Target, arsenate reductase from Pseudomonadota: MITYWHNPRCSKSRAGLAFFEEKGVTVDVRLYQKDGPTLAELTKVQALLDVPAIQMMRRKDALFKELNLSADMDDAALLAAMAEHPALIERPIAFTATTARIGRPTEALAELL

Starting minibinder, 65 residues: QYFYTEEEIKNMPISQHELDDMVLDIETPKEYEDFINFYRRVRRRMSRRDRRRLMRRLRRHLRNQ

Predicted complex (target, then binder):
């Protein structure tokens, strides 16, 4: 089962859904800005992505600066910020029990198939 | 692609943060066209000041690509 963290306002997030739809793959869509991921969920997804937490974040979003965040903060602090402020989370992120990918580029999502 | 529905447009927040966020995602001509089509549908809900601000940000973003 693929879980898909979706933002309908984001063109890349819409492209990822179209990618799975075109391949006949059903995903479990989560509107993560409305139903925010918990710290535990974010920590698990980071482990599956195998990247520093900063690479899961929208660093150019004004909120990043407004919250006085920096790229050199500990992963735990950055994950906590994403749990508190879901707008900071990069999208789309799709994952299974064993694998996660950021859909940037959209073709990276093929790794979940 | 999964496009905005009429209901989504009616209920979508028109905050400057959300619009700036959408501009940051523009990388291809198709994404630019999608943003412009969206903007045309929501611009009536925006002040003149906010429309001018958004267009300045869009132009800045496109120059940096």
């Amino acid at each position: 089962m693929i879980t898909y963290w979706h933002n309908p306002r984001c063109s890349k997030s819409r492209a990822g859904l179209a990618f799975f739809e075109e391949k006949g793959v059903t995903v479990d869509v989560r509107l993560y800005q409305k139903d925010g991921p918990t710290l535990a969920e974010l920590t698990k997804v980071q482990a599956l992505l195998d990247v520093p937490a900063i690479q899961m974040m929208r660093r150019k979003d004004a909120l990043f600066k407004e919250l006085n965040l920096s790229a050199d903060m500990d992963d735990a602090a950055l994950l906590a910020a994403m749990a508190e402020h879901p707008a900071l989370i990069e999208r789309p992120i799709a994952f299974t029990a064993t694998t996660a990918r950021i859909g940037r580029p959209t073709e990276a999502l093929a790794e979940l198939l | 692609q999964y496009f905005y529905t009429e209901e989504e447009i009616k209920n979508m927040p028109i905050s400057q943060h959300e619009l700036d966020d959408m501009v940051l995602d523009i990388e291809t001509p198709k994404e630019y066209e999608d943003f412009i089509n969206f903007y045309r549908r929501v611009r009536r809900r925006m002040s003149r000041r906010d429309r001018r601000r958004l267009m300045r940000r869009l132009r800045r973003h496109l120059r940096n690509q």

The site is rich in positive charge. Target R9, R58, K60, R91 and R104 lie in loops and K12 and R14 in a helix, with acidic D61, E66 and E90 among them. The binder faces it with its N-terminal region, helix 2, the following loop and the start of helix 3.

All structures and binding outcomes here come from computational prediction, and none is measured. Each mutant is made from the template, the best binder so far, and compared with it.

## D21→T/E31→D

What happens when two of the binder's acidic residues change? In helix 2, D21 forms salt bridges with target R58 and R91 and a backbone hydrogen bond to R58, while lying near acidic D61. In helix 3, E31 pairs with target K12.

Predicted binding is reduced, and the template stays. No reliable pose emerges, so the cause is uncertain: branched threonine may fit the helix poorly, or the shorter aspartate may fall short of K12.

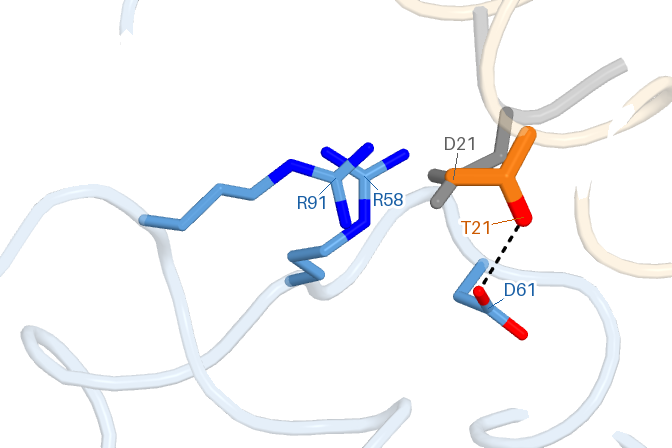
D21→T beside target R58, D61 and R91, with the old side chain gray, the new one orange and target residues blue. In every panel, a dashed line is a polar contact in that particular model; only those that persist from model to model count as bonds in the text.

## Q1→W/M22→W/L24→Q

How do two tryptophans and a glutamine fare? The terminal Q1 grazes target R14. In helix 2, M22 grazes target R9 and L24 rests against target K60.

The mutant greatly underperforms in silico and cannot be placed with confidence. Added bulk or the loss of leucine's nonpolar contact could be responsible.

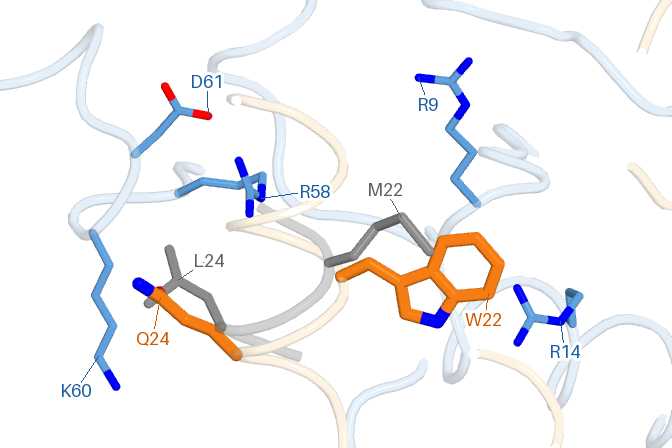
L24→Q and M22→W with target R9, R14, R58, K60 and D61.

## Y2→E/R44→S

Does a more negative binder behave differently? Loop residue Y2 lies against target R14 and makes a backbone hydrogen bond to it, while R44 in helix 3 has no lasting target contact.

Predicted binding is essentially unchanged, and neither mutation is kept. Neither new residue engages the target. Binder F3 settles against target S11 and R14, perhaps offsetting the loss of the Y2 contacts and of others with target R9, R58 and D61.

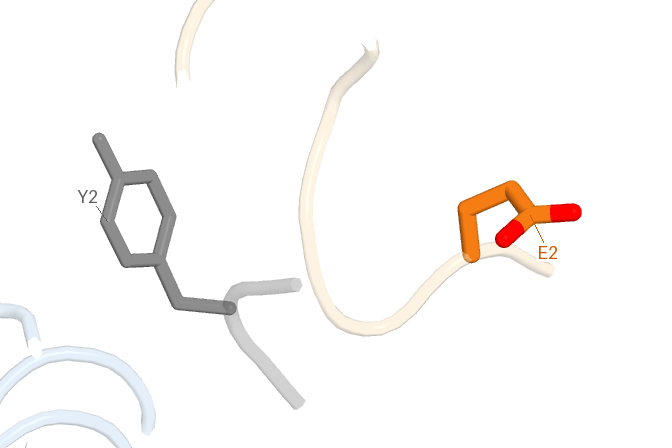
Y2→E, with the old binder laid onto the new pose and no target residue close enough to draw.

## R44→S

What does R44→S do alone, at a helix 3 position with no steady partner on the target?

Predicted affinity is about the same, so the template stands. Serine makes no contact either, suggesting that this charge matters little to the interface.

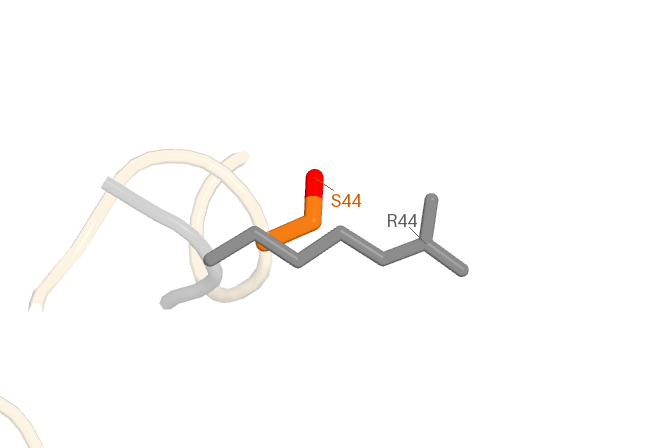
R44→S, with no target residue near enough to show.

## E18→V

What follows when valine replaces E18, the helix 2 glutamate that forms a salt bridge with target R9?

The mutant performs on a par with the template in silico and is not adopted. Valine packs against R9, while binder H17 loses target D61 and binder D21 loses its backbone hydrogen bond to target R58. Nonpolar contact with the arginine may substitute for the charge pair.

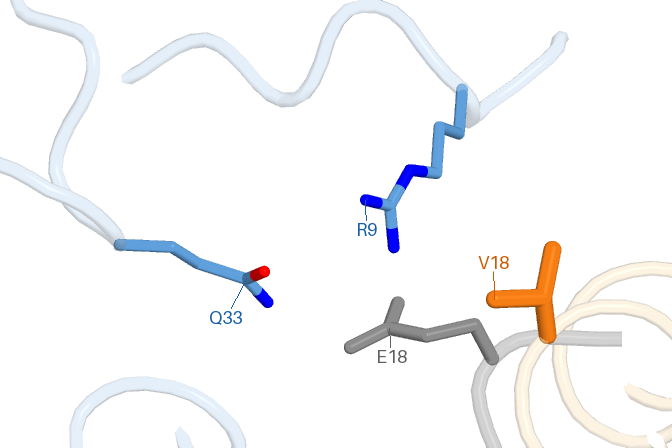
E18→V with target R9 and Q33.

## Q1→M/Y4→R/E31→R

How does the site respond to a methionine and two arginines? Q1 only brushes target R14. Loop residue Y4 lies against target R9 and R14 and hydrogen bonds to the R9 backbone, and E31 pairs with target K12.

The combination is predicted to destabilize the complex severely, leaving no dependable pose. A likely reason is that both arginines bring positive charge to places facing basic target residues.

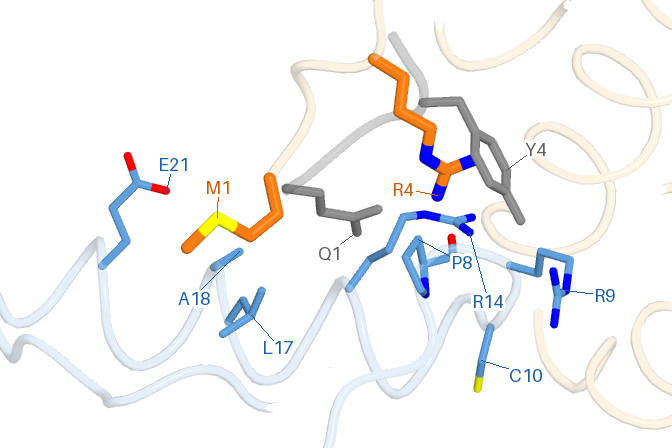
Y4→R and Q1→M laid onto the template's pose, with target P8, R9, C10, R14, L17, A18 and E21.

## M12→D/H17→N/E31→D

What comes of three shorter, polar side chains? Loop residue M12 touches target R9, H17 in helix 2 packs against and hydrogen bonds to target D61, and E31 bridges to target K12.

Predicted affinity is lower, and the pose is uncertain. Both mutants containing E31→D have lost ground, which hints that reach matters there, although neither isolates that mutation.

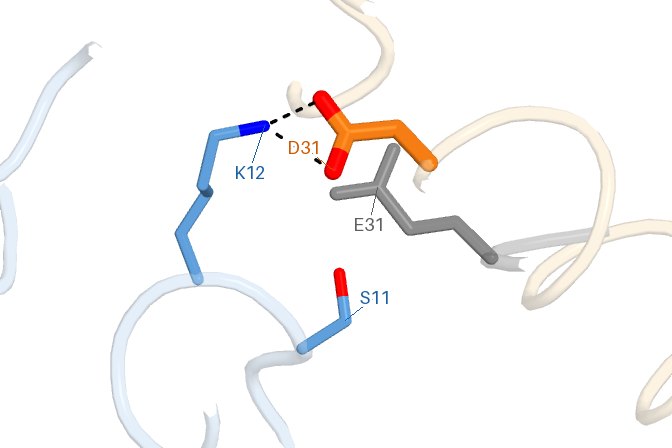
E31→D with target S11 and K12.

## Y4→F/H17→Y/D21→S

What if two rings change and an aspartate becomes serine? Y4 contacts target R9 and R14, H17 contacts target D61, and D21 bridges target R58 and R91 close to D61.

This mutant outperforms the template in silico and replaces it. F4 retains the packing without the hydrogen bond, and Y17 retains both kinds of contact with D61. S21 hydrogen bonds to R58 and R91, while binder D25 now lies near acidic target E90. Serine may satisfy the arginines without repelling D61, but the three mutations cannot be credited separately.

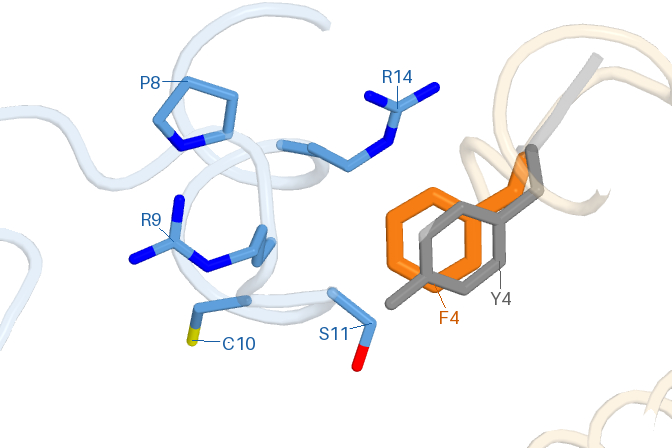
Y4→F, with the old binder laid onto the new pose, beside target P8, R9, C10, S11 and R14.

## Y2→F/M12→Y/Y17→E

What is the effect of redistributing the aromatic residues? Y2 rests on target R14, M12 on target R9, and Y17 on target D61, to which it also hydrogen bonds.

Predicted binding is sharply reduced. Y12 still packs against R9, but F2 and E17 have no steady contacts. Glutamate at 17 plausibly suffers from the nearby negative charge of D61.

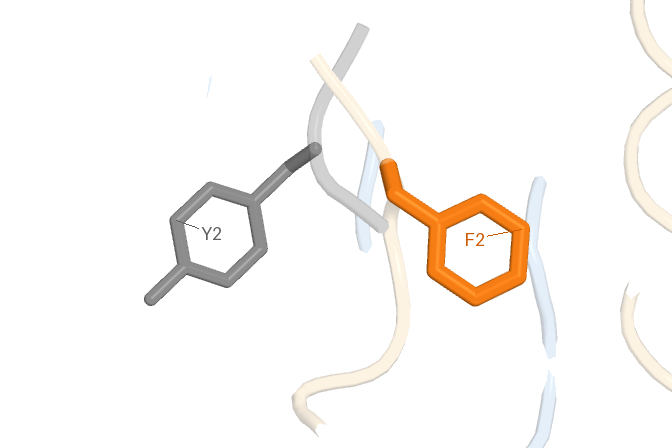
Y2→F, with the old binder laid onto the new pose and no target residue within drawing range.

## F4→H/E27→L

How do two loop mutations play out? F4 packs against target R9 and R14, and in this template E27 forms a salt bridge with target R104.

Predicted affinity is far lower, with no trustworthy pose. Histidine may pack less well than phenylalanine, and leucine cannot pair with a positive charge. Either could explain the drop.

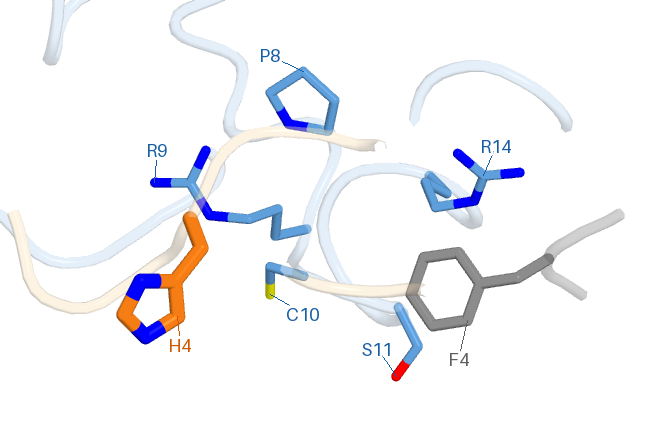
F4→H laid onto the template's pose, with target P8, R9, C10, S11 and R14.

## Y17→K/L24→N

What does a more polar helix 2 do? Y17 packs against and hydrogen bonds to target D61, and L24 lies against target K60.

The mutant underperforms by a wide margin in silico, and its placement is unresolved. Lysine could in principle pair with D61, but losing the ring or the leucine's packing may cost more.

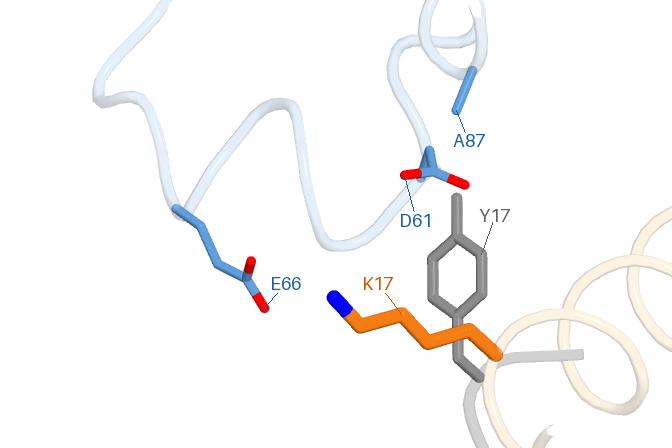
Y17→K with target D61, E66 and A87.

## Y17→F/S21→R/E31→N

What happens when three polar contacts change together? Y17 hydrogen bonds to target D61, S21 does so to target R58 and R91, and E31 pairs with target K12.

These mutations are predicted to destabilize the complex strongly, and no clear pose results. Arginine at 21 probably crowds and repels the target arginines, though the missing hydroxyl and carboxylate may also count.

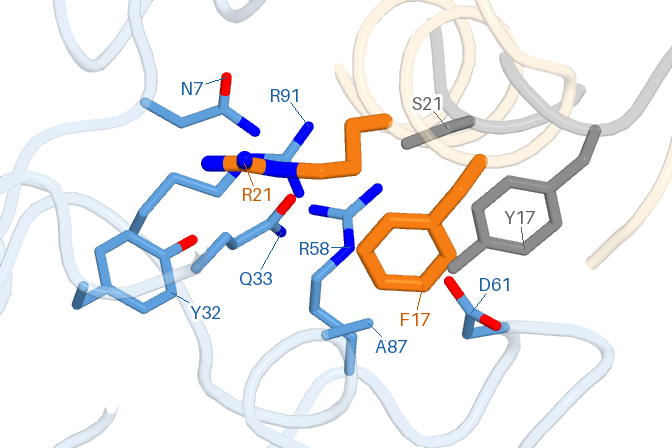
Y17→F and S21→R laid onto the template's pose, with target N7, Y32, Q33, R58, D61, A87 and R91.

## D34→E

Does one extra methylene matter at D34, a helix 3 residue without a steady target contact?

Predicted binding is about the same, and the template is retained. E34 reaches target R14 to form a salt bridge, and the pose shifts. Binder Y2 moves from R14 to target L17 and V29, binder F3 trades its backbone hydrogen bond to R14 for packing, and binder F4 leaves target R9. Gains and losses may cancel.

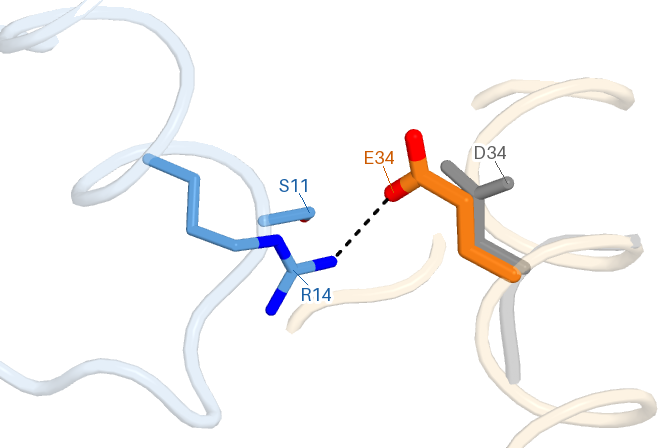
D34→E, with the old binder laid onto the new pose, beside target S11 and R14.

## Y2→E/D34→E

What do these two glutamates do in combination? In the template, Y2 lies against target R14 and D34 has no regular partner.

The pair is predicted to stabilize the complex, and the mutant becomes the template. E34 bridges to R14, while E2 makes no steady contact. Binder F3, F4 and M22 gain packing against target R14, P8 and R9, respectively. R14 loses its backbone hydrogen bond with F3, its packing with F4 and a salt bridge with binder E8. Since D34→E alone is neutral, replacing Y2 may help the loop settle around the new bridge.

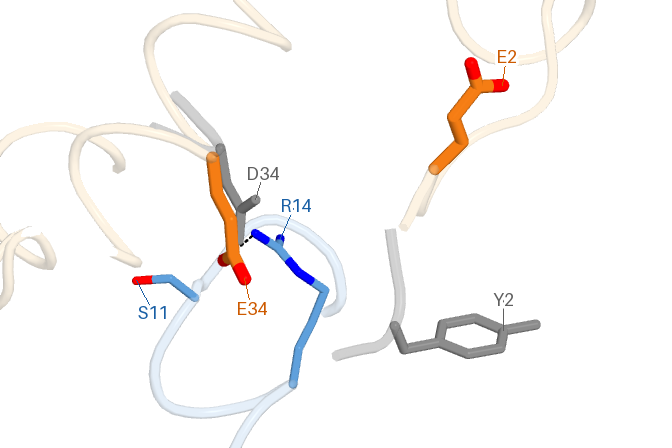
Y2→E and D34→E, with the old binder laid onto the new pose, beside target S11 and R14.

## M12→P/Y17→Q/E18→V

How does the binder take changes in and just before helix 2? M12 now only skims target R9, Y17 packs against and hydrogen bonds to target D61, and E18 pairs with R9.

Predicted affinity is much lower, and no pose is convincing. E18→V is tolerated alone in the starting design, so suspicion falls on proline constraining the loop or on the lost ring at 17, though the background differs.

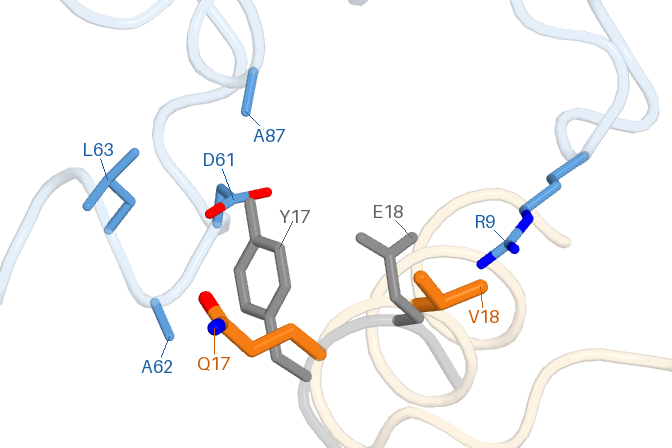
Y17→Q and E18→V laid onto the template's pose, with target R9, D61, A62, L63 and A87.

## Q16→M

What does methionine do in place of Q16, a helix 2 residue with no lasting target contact?

Predicted binding is improved, and the mutation is kept. M16 has no steady contact either, but its neighbors adjust. Binder E18 hydrogen bonds to target N7 and packs against R9, and binder S21 gains a hydrogen bond to target D61. Binder Y17 leaves D61, and binder E27 loses target R104. The effect seems indirect, and the contacts do not explain how it arises.

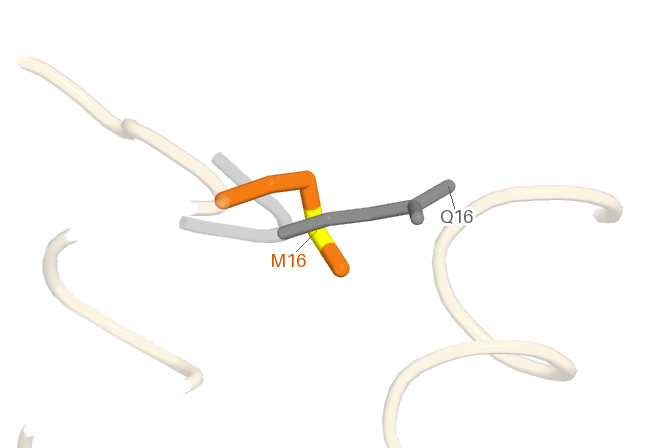
Q16→M, with no target residue close enough to appear.

## What does this target want from a binder?

The best design carries Y2→E/Y4→F/Q16→M/H17→Y/D21→S/D34→E. It far outperforms the start in silico, with a confidently predicted interface.

Final sequence: QEFFTEEEIKNMPISMYELDSMVLDIETPKEYEEFINFYRRVRRRMSRRDRRRLMRRLRRHLRNQ

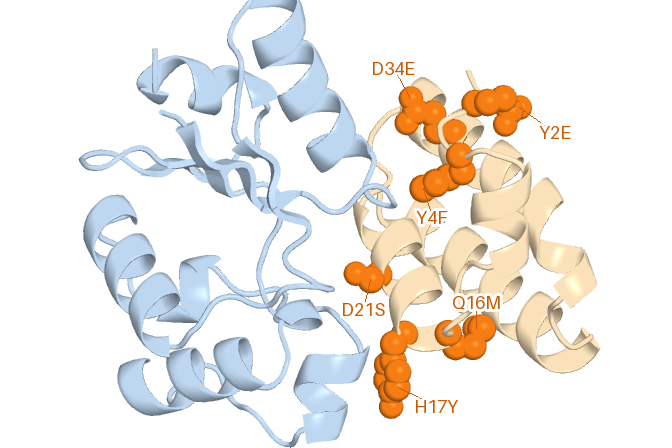
The whole final complex, with the target pale blue, the binder pale orange and side chains that differ from the start as orange spheres.

The predictions favor acidic side chains that reach the target's basic residues. Binder D25, never mutated here, bridges target R58, R91 and R104. Binder E27 and E31 pair with target K12, and binder E34 pairs with target R14, helping when Y2→E accompanies it. At binder position 21, where target R58 and R91 adjoin D61, a small neutral serine hydrogen bonds to all three.

They also favor aromatic and nonpolar packing around these charges. Binder F3 lies on target R14, F4 on target P8 and R9, M12 and M22 on target R9, L24 on target K60, and Y17 on target A62, L63 and E66. Binder position 18 accepts glutamate or, in the starting design, valine. Methionine is preferred to glutamine at 16 despite making no steady contact.

The changes to avoid are inferred from mutants with several mutations, so each is tentative. The predictions disfavor arginine at binder positions 4, 21 and 31, a shorter or neutral residue at 31, loss of the acid at 27, histidine at 4, nonaromatic residues at 17 and polar replacements for L24.